# Tuning a minibinder against a bacterial PTS EIIA domain

Our target is a bacterial PTS EIIA type-2 domain-containing protein.

Target sequence: MRVSDVLAAGGFVIRPPWQTFEEAVEGLVDSLVVNGQVPVALRDGAIQAVCDRERMASTEIVEIGVSVPHARLPGIKGVVAAIAGSTTAVYYAAAGVPITVMALVLSPPNLAGDHLNFLSSLSMLLQSESIRRGLGQAADSAAALALLRAHNVA

Starting minibinder: QRYTRSLFRLLRDFIREIFEELRELIDNGKGDPFPPDLARALNKAFNNTMRPLYRYQDSEGRFIPEEIRELIRDFREERNYITRELERRSQ

Backbone model:
């Protein structure tokens, strides 16, 4: 399970027009639905689960403009994820602070190890300032994927 | 690559979250069957977390940032506990 392959399957959303956390969650879940990673019947439950989980303990890292909203979702087959990047904001957190990279992750309850493996690998990728900046500057999804593969040679 | 303390704290939160779930399943005896590869998956997650962290070691093998040392300790302890419990349940 490579982080770049999971994100490519779920989608790269470059410079979306979203303003709020809720719009961004909906948009990334919709990317997963459109790409066949989340059944449409689970769409609303996925949005609710992610929002509920974030309310319990925020994943926003405002000093670097990152969030990793995530949830466990019964009914999907594996770990799925989609990511958005922007040069301005994917959405605005409290006090108007821009989040410029947002990765939304869903996993089935029985894949706790794979869930943790993906989140740890993703967090290591997002530790890189050049990766965060490049995701917002990418011309399209193919460029975003190439960026991840060039910087995460493993 | 610059060290980002808040990202490592977030990763430590992910680790604690998942292992709390696993501990609850074990402690409560609820019959959610653990997948046969759970121990392997947890070891893989640990090794993948460790691999990029080696660049934060000094020449004597010590990890310099305290947040990295805490992350490694917490992850290792939880993985070892769950792995031992999985082995006991298979005997």
């Amino acid at each position: 399970m490579r982080v770049s392959d999971v994100l490519a399957a779920g989608g790269f959303v470059i410079r979306p027009p979203w303003q709020t956390f809720e719009e961004a969650v909906e948009g990334l879940v919709d990317s997963l639905v459109v790409n066949g990673q989340v059944p449409v019947a689970l769409r609303d439950g996925a949005i609710q689960a992610v929002c509920d989980r974030e309310r319990m303990a925020s994943t926003e890292i405002v000093e670097i403009g990152v969030s990793v909203p995530h949830a466990r979702l019964p009914g999907i087959k594996g770990v799925v994820a989609a990511i958005a990047g922007s040069t301005t904001a994917v959405y605005y957190a409290a006090a108007g602070v821009p989040i410029t990279v947002m990765a939304l992750v869903l996993s089935p309850p029985n894949l706790a190890g794979d869930h943790l493996n993906f989140l740890s690998s993703l967090s290591m990728l997002l530790q890189s300032e050049s990766i965060r900046r490049g995701l917002g500057q990418a011309a399209d999804s193919a460029a975003a994927l190439a960026l991840l593969r060039a910087h995460n040679v493993a | 690559q610059r060290y980002t303390r808040s990202l490592f704290r977030l990763l430590r939160d992910f680790i604690r979250e998942i292992f709390e779930e696993l501990r609850e399943l074990i402690d409560n005896g609820k019959g959610d069957p653990f997948p046969p590869d759970l121990a392997r998956a947890l070891n893989k997650a640990f090794n993948n977390t460790m691999r990029p962290l080696y660049r934060y070691q000094d020449s004597e093998g010590r990890f310099i940032p305290e947040e990295i040392r805490e992350l490694i300790r917490d992850f290792r302890e939880e993985r070892n506990y769950i792995t031992r419990e999985l082995e006991r349940r298979s005997q």

Every structure and every verdict on binding here comes from computation, not from measurement.

## Phe8Arg/Glu21Gln

We begin in the binder's first helix, where Phe8 rests against the target's Met124 and Gln127, and Glu21 forms a salt bridge with target Arg72. With Phe8Arg/Glu21Gln, predicted affinity decreases sharply. The binder finds no reliable placement. Losing either the aromatic surface or the charge pair could be responsible.

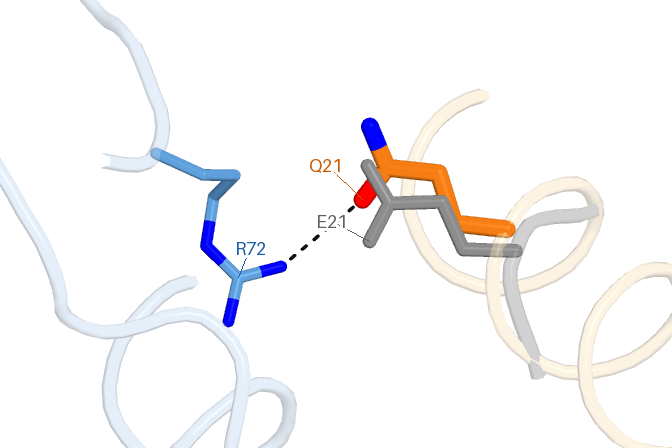
Glu21Gln beside Arg72, with the old side chain gray, the new one orange and target residues blue. Each close-up shows one of several predicted models, with close polar atoms joined by dashes; a bond that most other predictions lack is treated as absent in the text.

## Leu10Glu

Binder Leu10 lies against Thr59 and Ile61 in a target loop. Glutamate here is expected to reduce affinity greatly. The complex has no dependable model, probably because a charge is costly to bury against this largely nonpolar patch.

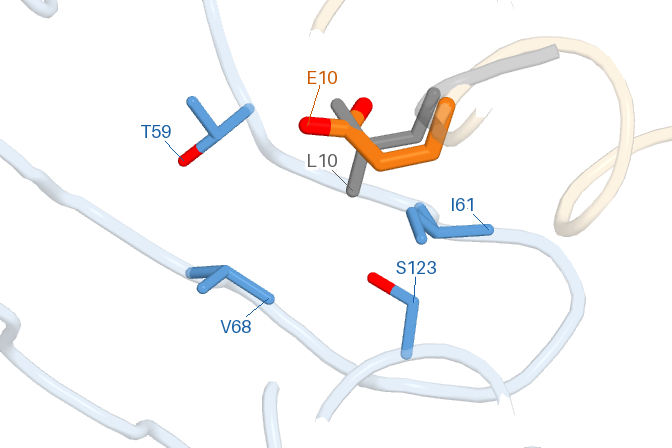
Leu10Glu with target Thr59, Ile61, Val68 and Ser123.

## Phe19Leu

Binder Phe19 touches Leu116 on a target helix. Substituting leucine is computed to be unfavorable. Leu19 makes no lasting target contact, and binder Phe75 also leaves Leu116, suggesting that the two rings support each other there.

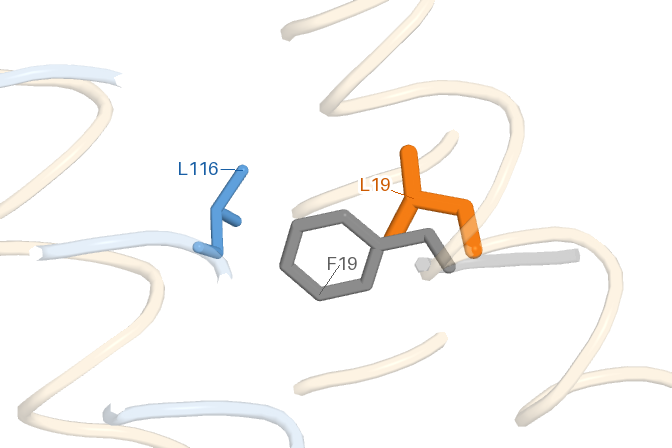
Phe19Leu near target Leu116.

## Arg2Lys/Phe14Trp

Binder Arg2, in the N-terminal loop, only grazes target Gln127, while Phe14 sits against Val68, His70 and Leu119. When they become lysine and tryptophan, predicted affinity decreases. Lys2 gains a backbone hydrogen bond to Gln127 and Trp14 adds Ser123, but binder Glu17 loses its hydrogen bond to His70 and Phe19 leaves Leu116. The larger ring may crowd its neighbors, though neither substitution is tested alone.

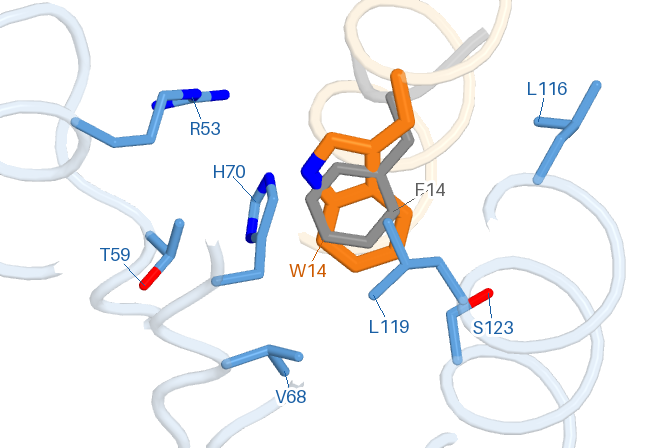
Phe14Trp among target residues including Val68, His70, Leu119 and Ser123.

## Gln1Arg/Phe14Tyr

Now Phe14, with those same neighbors, becomes tyrosine, and binder Gln1, which touches target Ser128, becomes arginine. The pair is expected to enhance affinity and becomes the running best. Arg1 has no stable target contact. Tyr14 keeps His70 and Leu119, exchanges Val68 for Ser120, and hydrogen-bonds to Ser123. A hydroxyl meeting a serine is an appealing explanation, but the credit belongs to the pair.

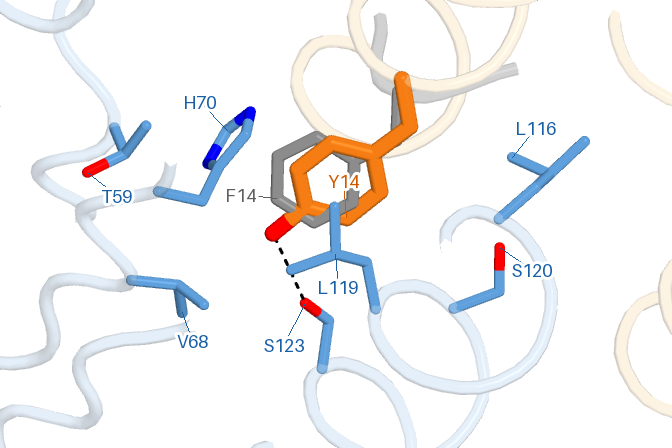
Phe14Tyr among target residues including His70, Leu119, Ser120 and Ser123.

## Phe34Tyr

Phe34 sits in a binder loop, without regular target contact. With tyrosine, predicted affinity increases, and we carry this variant forward as the running best. Tyr34 also stays clear of the target. Elsewhere, binder Thr4 and Leu7 gain contact with target Ile64, and Leu7 with Ile61, while some contacts with Ser120, Ser123 and Gln127 fade. Any effect is presumably indirect.

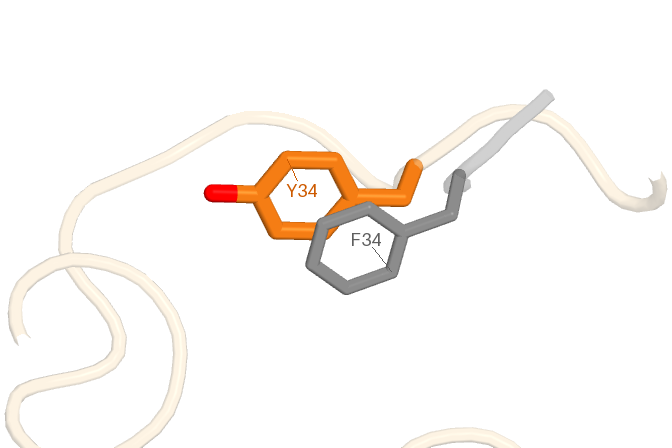
Phe34Tyr, with no target residue near enough to draw.

## Leu7Arg

In the first helix, binder Leu7 nestles among target Ile61, Ile64, Leu126 and Gln127. Arginine is computed to be strongly unfavorable. The binder shifts, Arg7 meets Met124 instead, and binder Phe8 loses that methionine. This mostly hydrophobic pocket seems to reject a long, charged side chain.

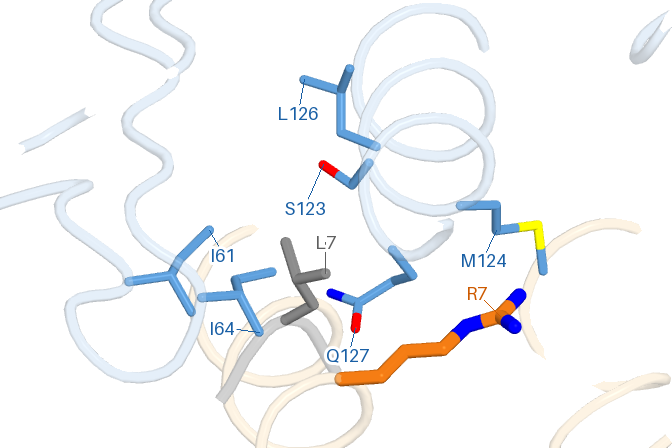
Leu7Arg among target residues including Ile61, Ile64, Met124, Leu126 and Gln127.

## Phe75Tyr

From the binder's third helix, Phe75 reaches target Leu116. Adding a hydroxyl is expected to reduce affinity substantially. Tyr75 no longer holds that contact, and although binder Ile15 picks up Leu116, Leu7 loses Leu126 and Phe8 loses Met124. A polar tip probably fits poorly in this nonpolar cluster.

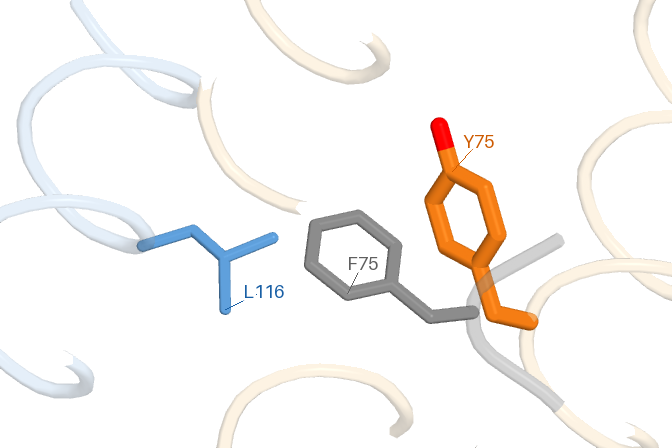
Phe75Tyr near target Leu116.

## Phe19Trp

We return to binder Phe19, still against target Leu116, and try tryptophan. Predicted affinity decreases steeply. Trp19 fails to keep the contact, and binder Thr4 and Leu7 come away from Ile64. With both smaller and larger replacements losing Leu116, phenylalanine's particular shape appears to matter.

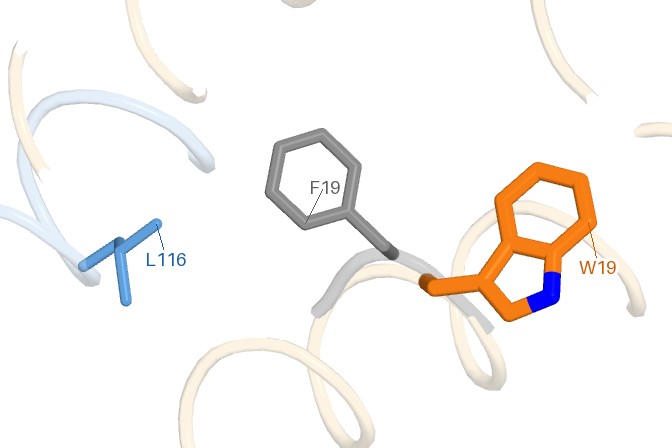
Phe19Trp near target Leu116.

## Ala45Leu

Ala45, in the binder's second helix, faces target Asn117. Leucine here is computed to be highly unfavorable. It contacts Leu116 instead, while binder Leu7 loses Ile61 and Ile64. Extra bulk where the helices approach closely may pry other parts of the interface apart.

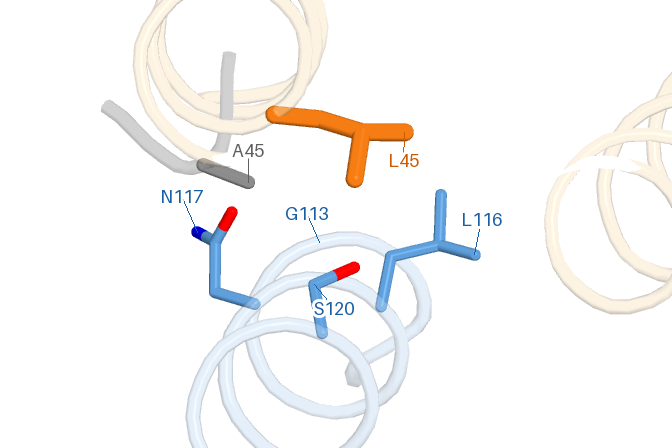
Ala45Leu with target Gly113, Leu116, Asn117 and Ser120.

## Ala45Met

Next, the same alanine opposite target Asn117 becomes methionine. This substitution is expected to reduce affinity, though less than leucine. Met45 reaches Ala112, Gly113 and Leu116, but binder Leu22 loses Ala112, and Asn48 trades its hydrogen bond to Asn117 for one involving backbone. Flexibility may soften the cost of the added bulk.

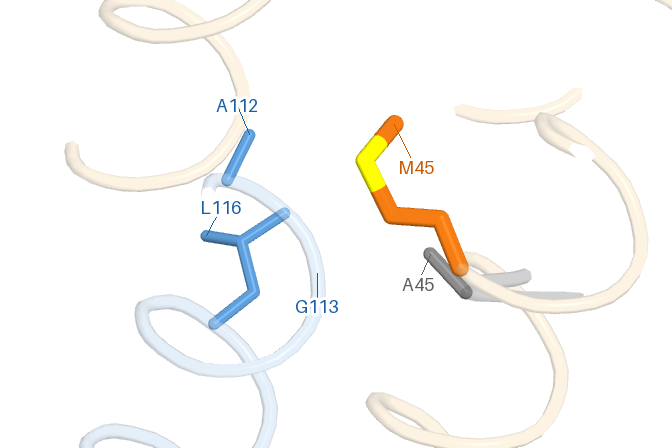
Ala45Met with target Ala112, Gly113 and Leu116, the old binder overlaid on the new pose.

## Glu21Asp

Binder Glu21 pairs with Arg72 on a target strand, and aspartate offers the same charge on a shorter arm. The decrease in predicted affinity is large. The salt bridge survives, while binder Leu7 loses Leu126. Perhaps the shorter reach strains the fit, but the contacts do not explain so large an effect.

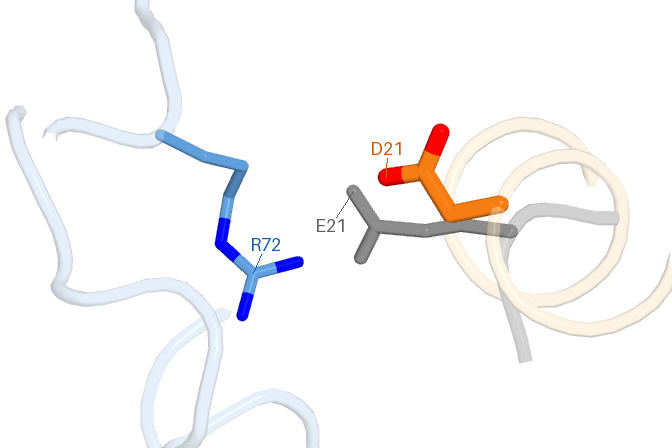
Glu21Asp beside target Arg72.

## Tyr3Phe

In the binder's N-terminal loop, Tyr3 just brushes target Gln127. Removing its hydroxyl is computed to be unfavorable. Phe3 has no persistent target contact, and Thr4 and Leu7 lose Ile64, even as binder Arg9 gains hydrogen bonds to the target backbone at Ser58 and Glu60. The hydroxyl may help position the loop.

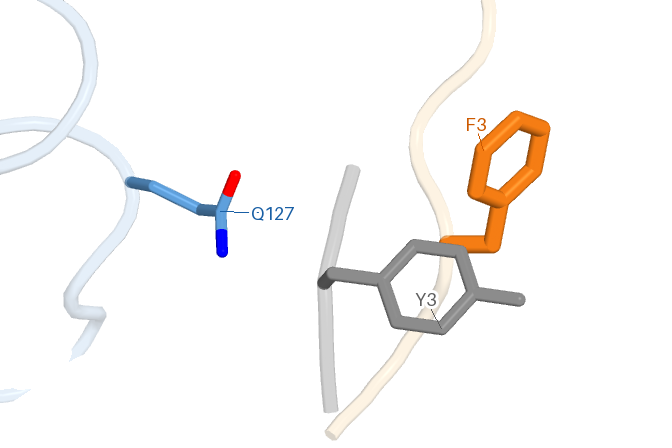
Tyr3Phe near target Gln127.

## Leu7Ser

Back in the pocket of target Ile61, Ile64, Leu126 and Gln127, binder Leu7 becomes serine. This is expected to reduce affinity drastically. Ser7 hydrogen-bonds to Gln127 but gives up the hydrophobic contacts. Taken with arginine, it suggests that the pocket needs nonpolar filling.

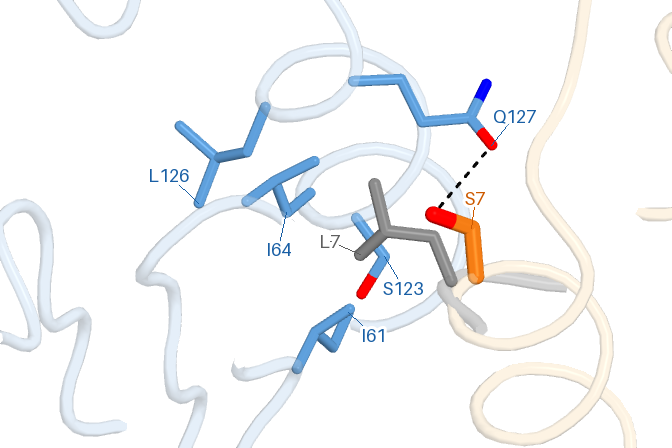
Leu7Ser with target Ile61, Ile64, Ser123, Leu126 and Gln127.

## Ala45Arg

Here binder Ala45, against target Asn117, is replaced by arginine. Predicted affinity decreases by a wide margin. Arg45 hardly meets Asn117, the binder moves, and Thr4 and Leu7 lose Ile64. Leucine, methionine and arginine differ chemically, so size is the likely common problem.

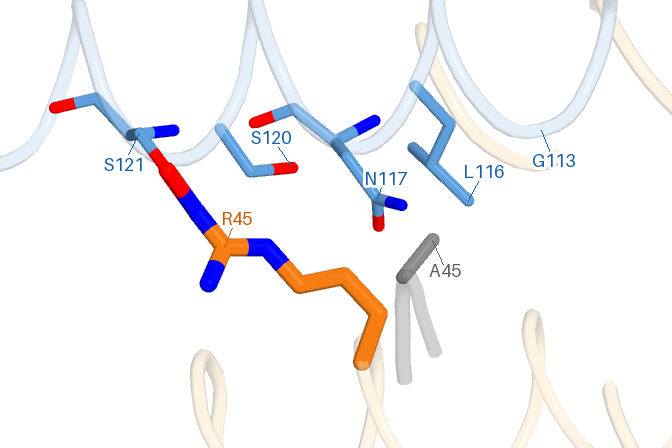
Ala45Arg among target residues including Gly113, Leu116, Asn117 and Ser120.

## Thr4Arg

Binder Thr4 touches target Glu63 and Ile64 and makes a backbone hydrogen bond to Gln127. Arginine in its place is computed to be unfavorable. Despite the nearby glutamate, Arg4 finds no regular partner. Binder Tyr3 takes over Glu63 and Ile64, and Leu7 loses Ile64 and Leu126. Compact threonine probably seats this loop better.

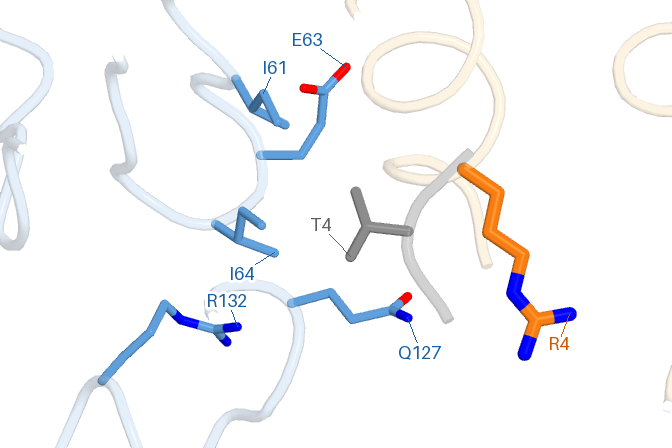
Thr4Arg among target residues including Glu63, Ile64, Gln127 and Arg132.

## Glu17Arg

In the first helix, binder Glu17 forms a salt bridge with target Arg53 and a hydrogen bond with His70. Reversing its charge is expected to reduce affinity severely. Arg17 still lies against Arg53, but both polar links are gone, and repulsion between the positive charges likely adds to the cost.

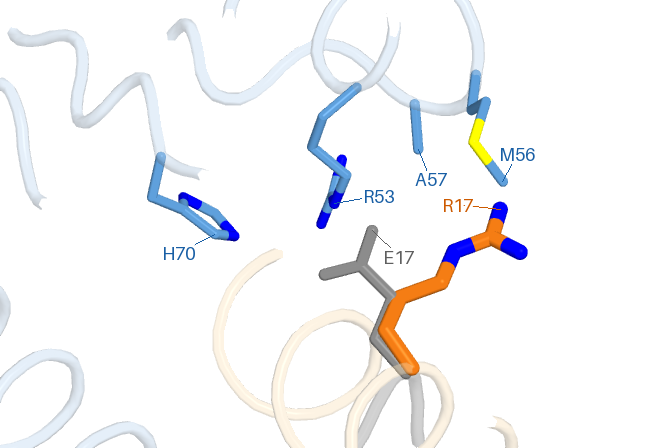
Glu17Arg with target Arg53, Met56, Ala57 and His70.

## The resulting design

The overall best is Gln1Arg/Phe14Tyr/Phe34Tyr, with a confidently modelled interface and much higher predicted affinity than the starting design.

Its sequence: RRYTRSLFRLLRDYIREIFEELRELIDNGKGDPYPPDLARALNKAFNNTMRPLYRYQDSEGRFIPEEIRELIRDFREERNYITRELERRSQ

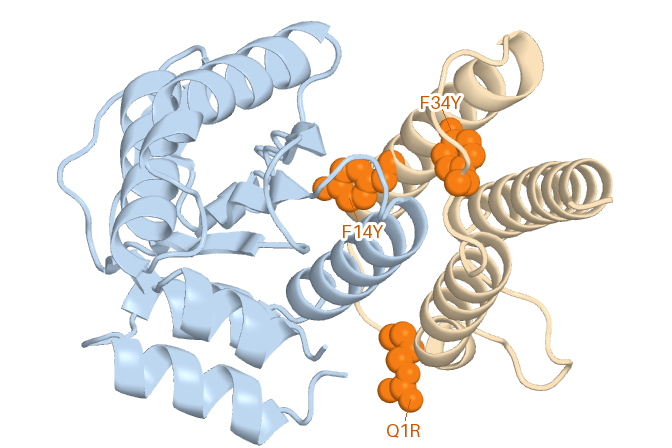
The final complex, with the target pale blue, the binder pale orange and the substituted side chains as orange spheres.

## What the predictions favor

The binder's first helix carries most of the interface. The predictions favor leucine at position 7 for target Ile61, Ile64 and Leu126, leucine at 10 for Thr59, Ile61 and Val68, and phenylalanine at 19 and 75 for Leu116. Phe8 covers Met124 throughout the best designs, though it is never varied alone. Glutamates at 17 and 21 answer the target's Arg53 and Arg72.

The best design has tyrosine at 14, against His70 and Leu119, but its benefit is not separated from Arg1, and its bond to Ser123 is not a steady feature of that complex. Tyr3, Thr4 and the remote Tyr34 are also preferred, and position 45 is best kept small opposite Asn117.

The computed results argue against polar or charged groups at the hydrophobic contacts, resizing Phe19, enlarging Ala45, shortening Glu21, and placing a positive charge beside target Arg53.